# Design review: an antibody Fv against phage protein P2

The target was putative protein P2 from Acyrthosiphon pisum secondary endosymbiont phage 1, possibly a single domain of it. Its site consisted of a short loop and the surrounding helices.

Target sequence: MRIGIFKHLKEMNNWRKTVYKKSPIEIVQALLAQGLTQSEIEANTGIKQPSISRILTGKNKDPRISTMVALEKLYLELATNSFSTSRLNKSKAK

Starting Fv: VH: QVQLQESGPGLVKPSQTLSLTCSFSGFSLSTSGAGVGWIRQPSGKGLEWLAHIFWDDRKRYNPSLKSRLTISKDTSKNQVSLKITSVTAADTAVYFCARTTGTNPGYDSWGQGTLVTVSS VL: DIQMTQSTSSLSASVGDRVTITCRASQSINGALNWYQQKPGKAVKLLIYWADKLESGVPSRFSGSGSGTDYTLTISSLQQEDFATYFCQQTNDYPYTFGQGTKLEIK

Predicted structure:
């Protein structure tokens, strides 16, 4: 399933701009609606909880593109039923 | 046409285990982001959130009752169950199940509720 | 646990009135607030999510606002069918706690 990270990131960014148009707040809200906590978002993306909170409160309206790509990637994994910590562990065993 | 319906014993004696079932239609717990929660309301009182189960079997419990609560699902039967052990009169309430779609955090469809009375 | 407080337990109003119901969180909830309507004999109805987003099928006379710890539900022109009990709920952190409710009664 692995696509080149660079190619995948660019493809996701184009999709966001042309098809899927959520603001930074809306992406974090969507992750929380899927039942993740801010701590779980941090664990799966590396984005620190204070940074997530600044997006949610509107104190950071323009997060770095790498932050947005990581959040959008996590959302797509949940929305397409591909998210699993068990799956991450299985891929390491290979 | 989403529908949820609670079923339970009506009357339970103190110290016993309360078992509740939520049967639903019009959605599936196989859908990413979908979830079902349990909320209760003692007579004349507010709502108390109890537990929630997600499509991927993640479970969340109210920590004030956590040691007494068990939530589970049977996706093929469109059912979610809640067990509450060691019940007391404080567990007398109307019990609701409700769903989340994963598109927003709200419980957007609720059952009508089932009354459970804990009495000797 | 995040405590949710609805300072008014009962409120009297007339059809046509503008009504505001308040909800305060014990700590910031980052806009993660829902509003529900409960009537006897009816299923509980979601009105508002994420503090200010109107649920599909809910009349536009309902609106929500607020940030941080302070949130409000407004009914711009009260209708006969709006007499009910209203609950707020936070979803910023588990457990997903509710306010104790505000009963809206006919004056």
């Amino acid at each position: 399933m692995r696509i080149g990270i660079f190619k995948h990131l660019k493809e996701m960014n184009n999709w966001r701009k042309t098809v899927y148009k959520k603001s930074p707040i809306e992406i974090v809200q969507a992750l929380l609606a899927q039942g993740l906590t801010q701590s779980e978002i941090e664990a799966n993306t590396g984005i620190k909880q204070p940074s997530i909170s600044r997006i949610l409160t509107g104190k950071n309206k323009d997060p770095r593109i790498s932050t947005m790509v990581a959040l959008e990637k996590l959302y797509l994994e949940l929305a397409t039923n591909s998210f699993s910590t068990s799956r991450l562990n299985k891929s390491k065993a290979k | 046409q989403v529908q949820l319906q609670e079923s339970g014993p009506g009357l339970v004696k103190p110290s016993q285990t309360l078992s509740l079932t939520c049967s639903f239609s019009g959605f599936s717990l196989s859908t990413s982001g979908a979830g079902v929660g349990w909320i209760r309301q003692p007579s004349g009182k507010g709502l108390e959130w109890l537990a929630h189960i997600f499509w991927d079997d993640r479970k969340r419990y109210n920590p004030s009752l956590k040691s007494r609560l068990t939530i589970s699902k049977d996706t093929s039967k469109n059912q979610v169950s809640l067990k509450i052990t060691s019940v007391t009169a404080a567990d007398t309430a109307v019990y609701f199940c409700a769903r989340t779609t994963g598109t927003n955090p709200g419980y957007d469809s609720w059952g009508q509720g089932t009354l459970v009375t804990v009495s000797s | 646990d995040i405590q949710m407080t609805q300072s008014t337990s009962s409120l009297s109003a007339s059809v046509g009135d503008r009504v505001t119901i308040t909800c305060r969180a014990s700590q910031s909830i980052n806009g993660a607030l829902n509003w529900y309507q409960q009537k006897p004999g009816k299923a509980v109805k979601l009105l508002i999510y994420w503090a200010d987003k109107l649920e599909s099928g809910v009349p536009s006379r309902f609106s929500g606002s607020g940030s941080g710890t302070d949130y409000t539900l407004t009914i711009s022109s009260l209708q006969q069918e709006d007499f009910a009990t209203y609950f707020c709920q936070q979803t910023n952190d588990y457990p997903y706690t509710f306010g104790q409710g505000t009963k809206l009664e006919i004056k």

All structures and binding effects here were predicted by computer, not measured experimentally. Residues are numbered sequentially along each chain, without an antibody numbering scheme.

Initially, heavy R58, heavy R60 and light Y94 hydrogen-bonded to the target backbone around Q34 and G35, and heavy R60 formed a salt bridge with target E40. Heavy S32 met target L78 and A79, light W50 lay against target Q29 and L32, and light N30 rested on target L56 and T57. Each mutant was made from, and compared with, the best design so far, called the baseline.

## Heavy W55N and light W50K

Heavy W55N with light W50K was predicted to destabilize the complex. Heavy W55 had only grazed target Q34, L78 and N81, while light W50 had covered target Q29 and L32. Neither polar replacement found a lasting partner, and the pose shifted. Lost aromatic packing was a plausible cause, but the substitutions' effects could not be separated.

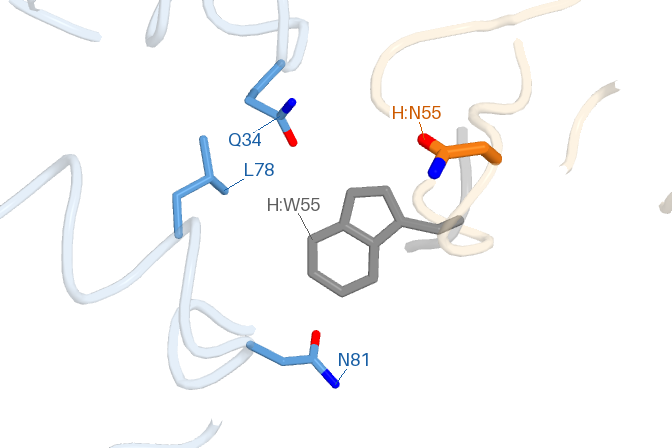
Heavy W55N, with the old side chain gray, the new one orange, and target Q34, L78 and N81 blue. These views use one predicted model apiece and draw its polar contacts as dashes; the discussion ignores those that don't recur across predictions.

## Light W50R

Light W50R alone underperformed in silico. Arginine made only glancing contact with target L32, Q38 and L56, and in the shifted pose heavy R60 lost its hydrogen bond to the target G35 backbone. A flexible, charged side chain apparently could not replace the flat ring against target Q29 and L32.

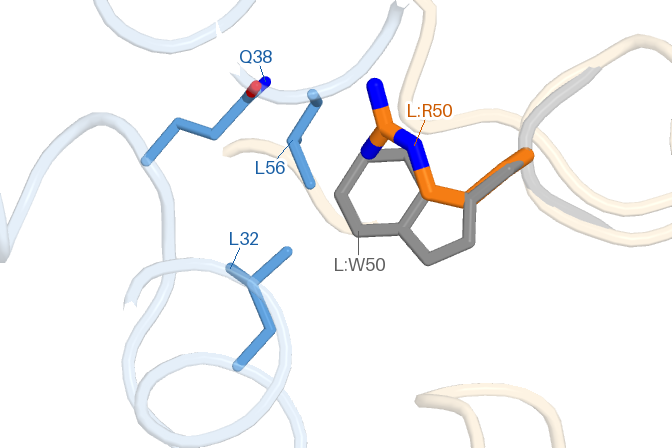
Light W50R near target L32, Q38 and L56, with the old binder overlaid on the new pose.

## Heavy F54Y and heavy R60Q

With heavy F54Y and R60Q, the modelled interaction got weaker. Tyrosine sat against target G35 as phenylalanine had. The shorter, neutral glutamine lost both the salt bridge to target E40 and the backbone bond to target G35, merely brushing target K92. That made heavy R60Q the likelier cause, though it was not tested alone.

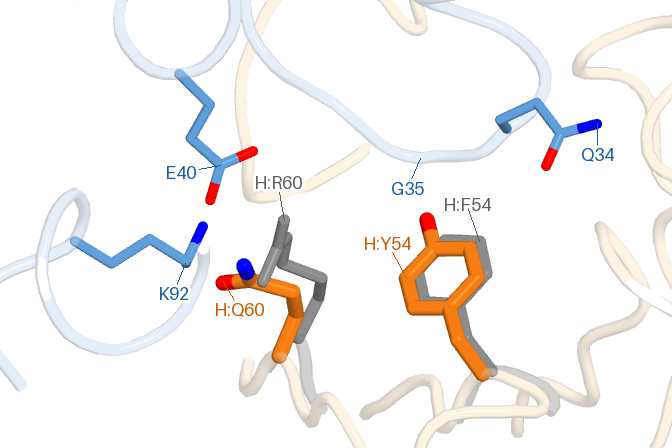
Heavy F54Y and R60Q with target Q34, G35, E40 and K92.

## Light N30Q and light W50T

Light N30Q with light W50T left predicted binding about the same, so the baseline stayed. In a shifted pose, light Q30 exchanged contact with target L56 and T57 for hydrogen bonds to target Q38, Q49 and S53. Light T50 hydrogen-bonded to target Q29 and touched target L56. These contacts may have offset the missing tryptophan.

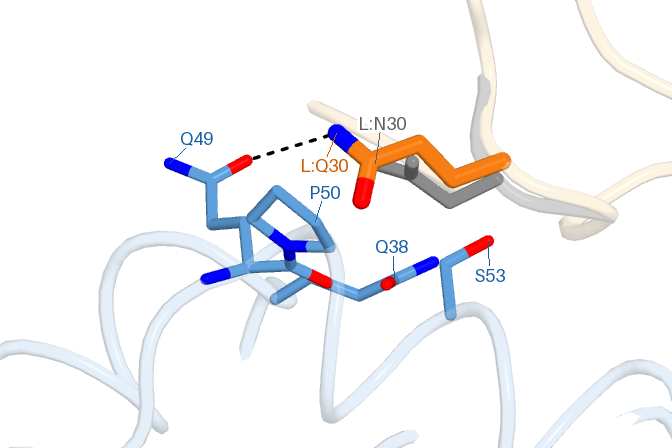
Light N30Q near target Q38, Q49, P50 and S53, with the old binder overlaid on the new pose.

## Heavy N104G

The heavy N104G mutant was expected to be a weaker binder. This CDR-H3 position only skimmed target A33 before and after, so its own contacts did not explain the result. Heavy R60 lost its backbone bond to target G35, perhaps an indirect effect of glycine loosening CDR-H3.

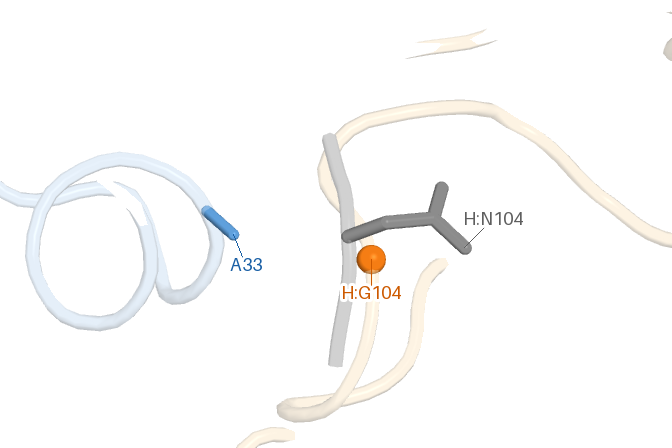
Heavy N104G beside target A33.

## Heavy R60K and heavy N104G

Combining heavy R60K with heavy N104G was predicted to destabilize the complex severely. No reliable pose emerged, leaving the new contacts unknown. Lysine may have failed to reproduce arginine's hold on both target G35 and E40, compounding the cost of the glycine.

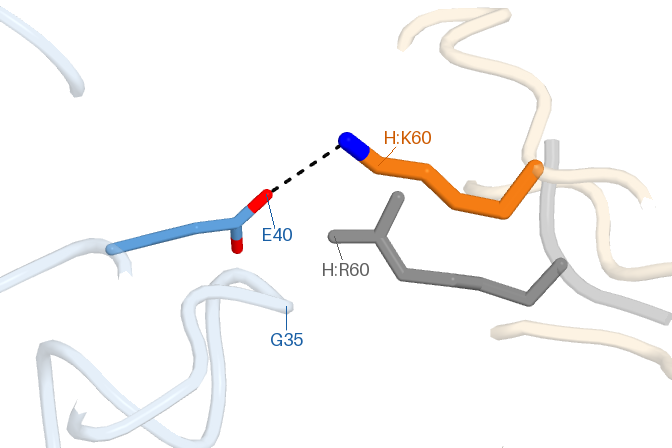
Heavy R60K with target G35 and E40.

## Heavy S32F

Heavy S32F outperformed the starting design in silico and became the baseline. In CDR-H1, serine had hydrogen-bonded to the target L78 backbone and touched target A79. Phenylalanine gave up that bond but settled against target Q34, Y75, L78 and A79. Its fit to this largely nonpolar patch probably outweighed the lost bond.

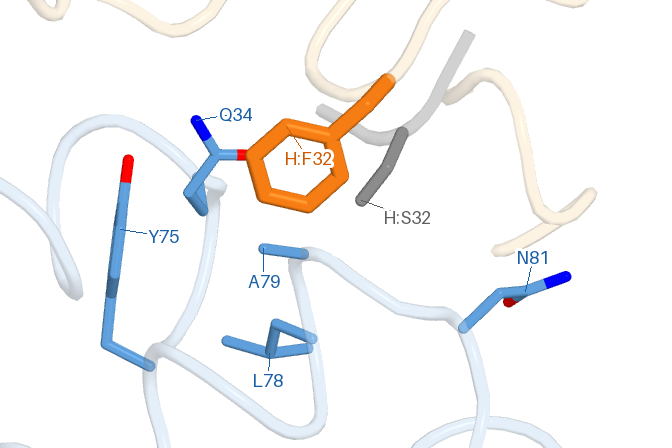
Heavy S32F among target Q34, Y75, L78, A79 and N81.

## Heavy G102I

The modelled interaction became much weaker with heavy G102I. The glycine backbone had hydrogen-bonded to target Q34; isoleucine instead pressed against target Q34 and Y75. Heavy F32 lost target Q34, and light Y94 lost target G35 and T37. A branched side chain here seemed to disturb how both chains sat on the loop.

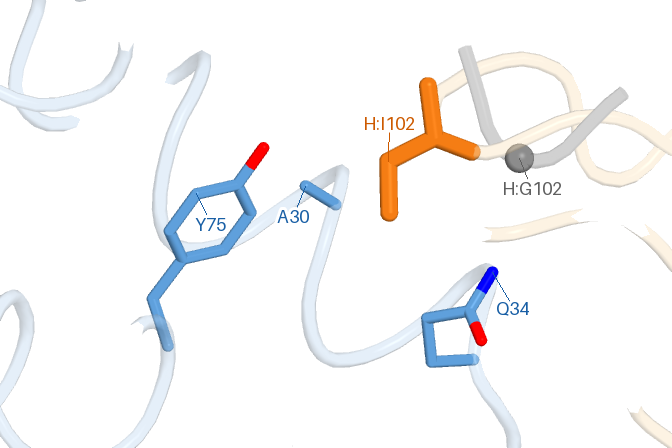
Heavy G102I near target A30, Q34 and Y75, with the old binder overlaid on the new pose.

## Heavy F32Y and light W50Q

Heavy F32Y with light W50Q underperformed by a wide margin in silico. Tyrosine added hydrogen bonds to target Q34 and the A79 backbone, and traded target Y75 for W15. Light Q50 left target Q29 and L32 for L56. The pose shifted, and heavy R60 lost its bond to target G35. Either substitution could have been responsible.

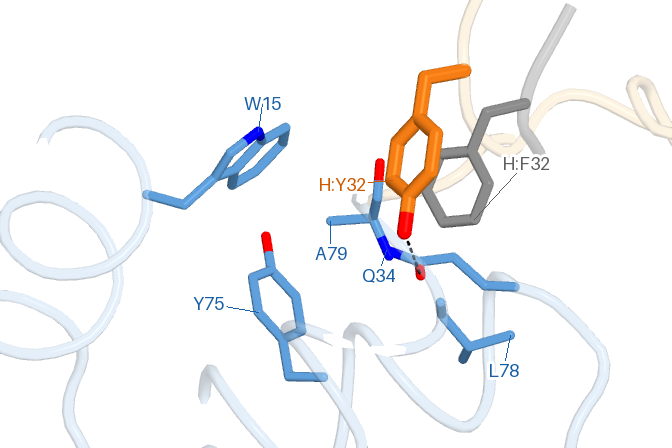
Heavy F32Y with target W15, Q34, Y75, L78 and A79.

## Heavy F32N and heavy T103S

Heavy F32N and T103S together were expected to give a weaker binder. Asparagine replaced the ring's packing with hydrogen bonds to target N81 and the A79 backbone. Heavy position 103 stayed at the fringe of target A33, so the lost nonpolar contact was the more plausible explanation.

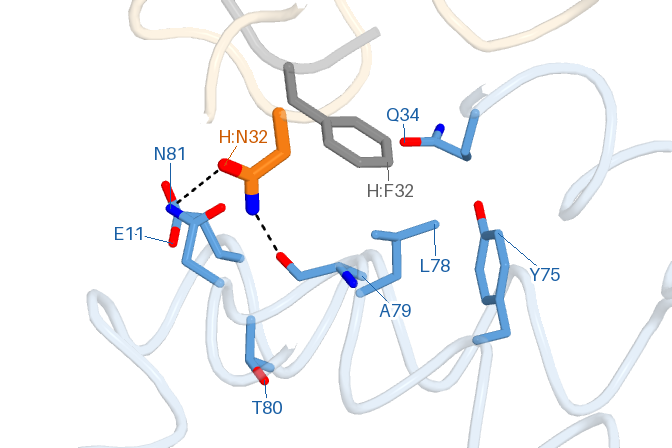
Heavy F32N with target residues including Q34, Y75, L78, A79 and N81.

## Heavy F32W

Heavy F32W was predicted to destabilize the complex. The larger ring kept target Q34, Y75 and A79 and reached target W15, but lost target L78. Light N30 also lost a hydrogen bond it made to target S53 in the baseline. Shape therefore appeared to matter more than sheer hydrophobic size.

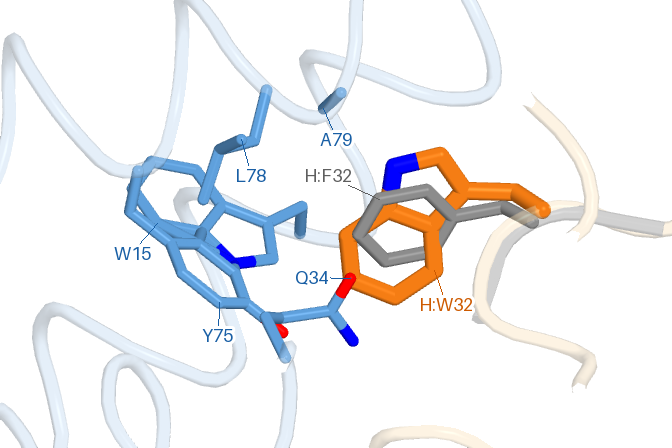
Heavy F32W near target W15, Q34, Y75, L78 and A79, with the old binder overlaid on the new pose.

## Heavy T103E and light N30D

Heavy T103E with light N30D made the modelled interaction much stronger, and both joined the baseline. Heavy E103, like threonine, scarcely reached target A33. In CDR-L1, light D30 kept asparagine's bond to target S53 and contact with L56, adding a hydrogen bond to target Q38 and contact with T57. A carboxylate is a good acceptor for such amide and hydroxyl donors. The visible gains lay there, but neither substitution was isolated, and both added negative charge.

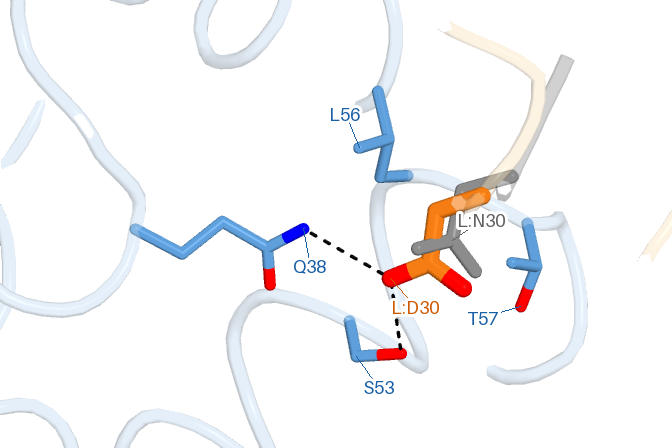
Light N30D with target Q38, S53, L56 and T57.

## Light A32V and light Y96R

Light A32V and Y96R were predicted to stabilize the complex slightly and were carried forward. Valine just reached target L32 and L56, where alanine had made no lasting contact. Arginine retained tyrosine's faint contact with target G35 but not L32. Valine may have filled a small nonpolar gap, though such marginal contacts explained little.

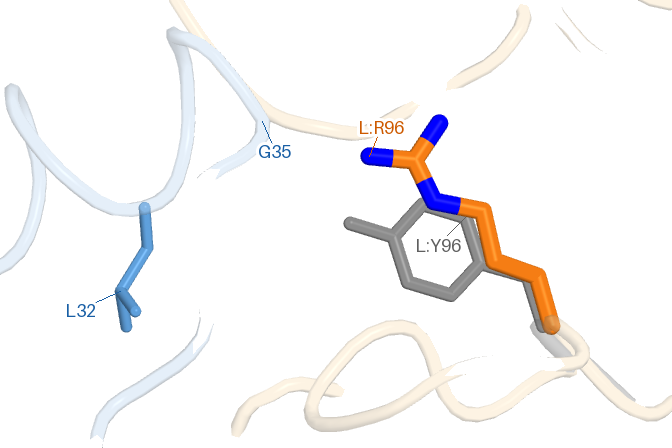
Light Y96R beside target L32 and G35.

## Heavy W55M and heavy D56H

Heavy W55M with D56H roughly matched the baseline in silico and was not kept. Methionine lost tryptophan's slight contacts with target Q34 and L78, while histidine lay against target N81 and hydrogen-bonded to it, where aspartate had only come close. These CDR-H2 changes may have been minor or may have cancelled out.

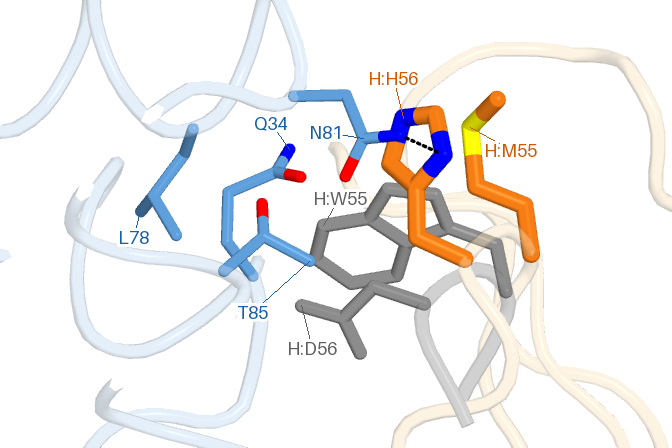
Heavy D56H and W55M with target Q34, L78, N81 and T85.

## Light D30H

Predicted binding hardly changed with light D30H, and aspartate stayed. Histidine kept the hydrogen bond to target Q38 and contact with T57, but lost target L56 and touched S53 without bonding. This suggested that negative charge was not essential here.

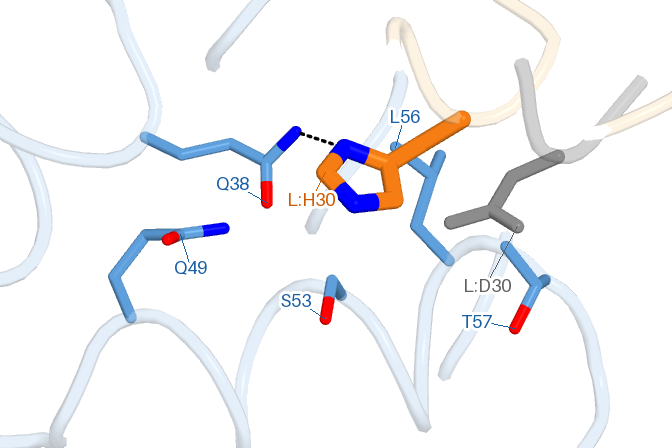
Light D30H with target Q38, Q49, S53, L56 and T57.

## Heavy R60K and light D93T

The mutant with heavy R60K and light D93T was expected to bind about as well as the baseline and was not adopted. Lysine kept the salt bridge to target E40, lost the backbone bond to target G35, and lay against the like-charged target K92. Light position 93 remained in marginal contact with target T37. Lysine was thus tolerated in this background, which retained heavy N104.

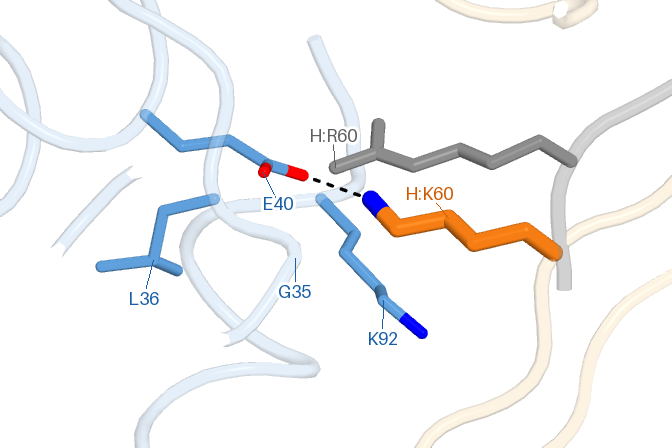
Heavy R60K with target G35, L36, E40 and K92.

## Heavy F32A and light N92H

Heavy F32A with light N92H left the modelled interaction about level, and the baseline stood. Of phenylalanine's partners, alanine kept only target A79. Light H92 leaned on target Q38, to which asparagine had hydrogen-bonded. The contacts did not clearly explain why losing the ring was tolerated; histidine, or new contact between heavy W55 and target L78, may have compensated.

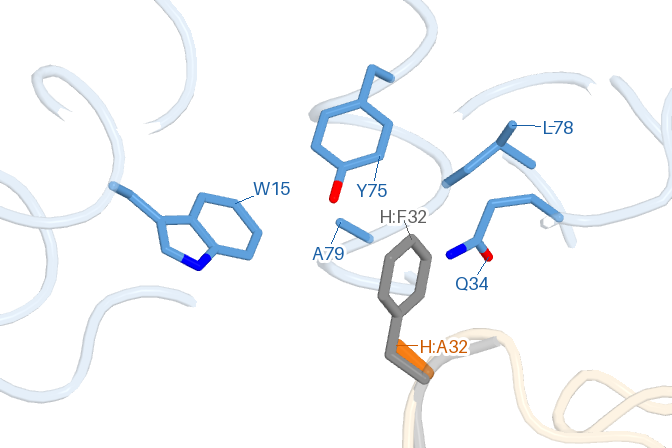
Heavy F32A with target W15, Q34, Y75, L78 and A79.

## Final design: heavy S32F and T103E; light N30D, A32V and Y96R

The best design carried these five substitutions. It far outperformed the starting Fv in silico, and its interface was predicted with confidence.

Final Fv: VH: QVQLQESGPGLVKPSQTLSLTCSFSGFSLSTFGAGVGWIRQPSGKGLEWLAHIFWDDRKRYNPSLKSRLTISKDTSKNQVSLKITSVTAADTAVYFCARTTGENPGYDSWGQGTLVTVSS VL: DIQMTQSTSSLSASVGDRVTITCRASQSIDGVLNWYQQKPGKAVKLLIYWADKLESGVPSRFSGSGSGTDYTLTISSLQQEDFATYFCQQTNDYPRTFGQGTKLEIK

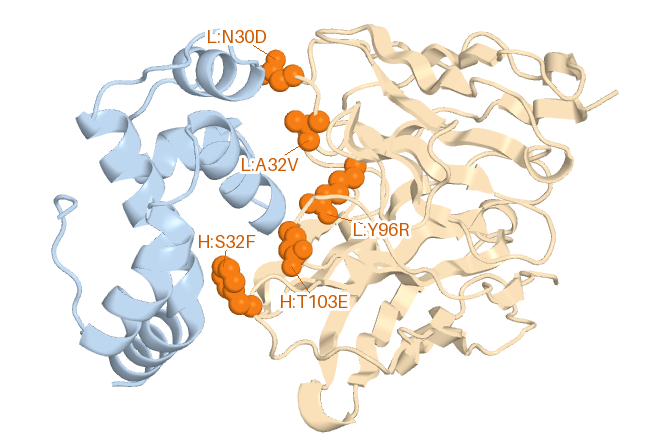
The final complex, with the target pale blue, the binder pale orange, and side chains that differ from the start as orange spheres.

## What this target wants from a binder

The predictions favored a polar grip around target Q34 and G35, with hydrogen bonds from heavy R58, heavy R60, the heavy G102 backbone and light Y94, and heavy F54 packed alongside. They also favored a positive side chain at heavy 60 facing target E40; lysine sufficed in only one of two backgrounds.

On the helices, phenylalanine at heavy 32 suited target Y75, L78 and A79 better than serine or tryptophan, although alanine was tolerated with light N92H. Tryptophan at light 50 suited target Q29 and L32. At light 30, aspartate and histidine, both bonding to target Q38, served about equally. Heavy E103, light V32 and light R96 came from favorable pairs, so their individual value remained uncertain.

The predictions argued against bulk at heavy 102, glycine at heavy 104 and arginine at light 50. Less certainly, since they appeared only in pairs, they disfavored glutamine at heavy 60, tyrosine or asparagine at heavy 32, and lysine or glutamine at light 50.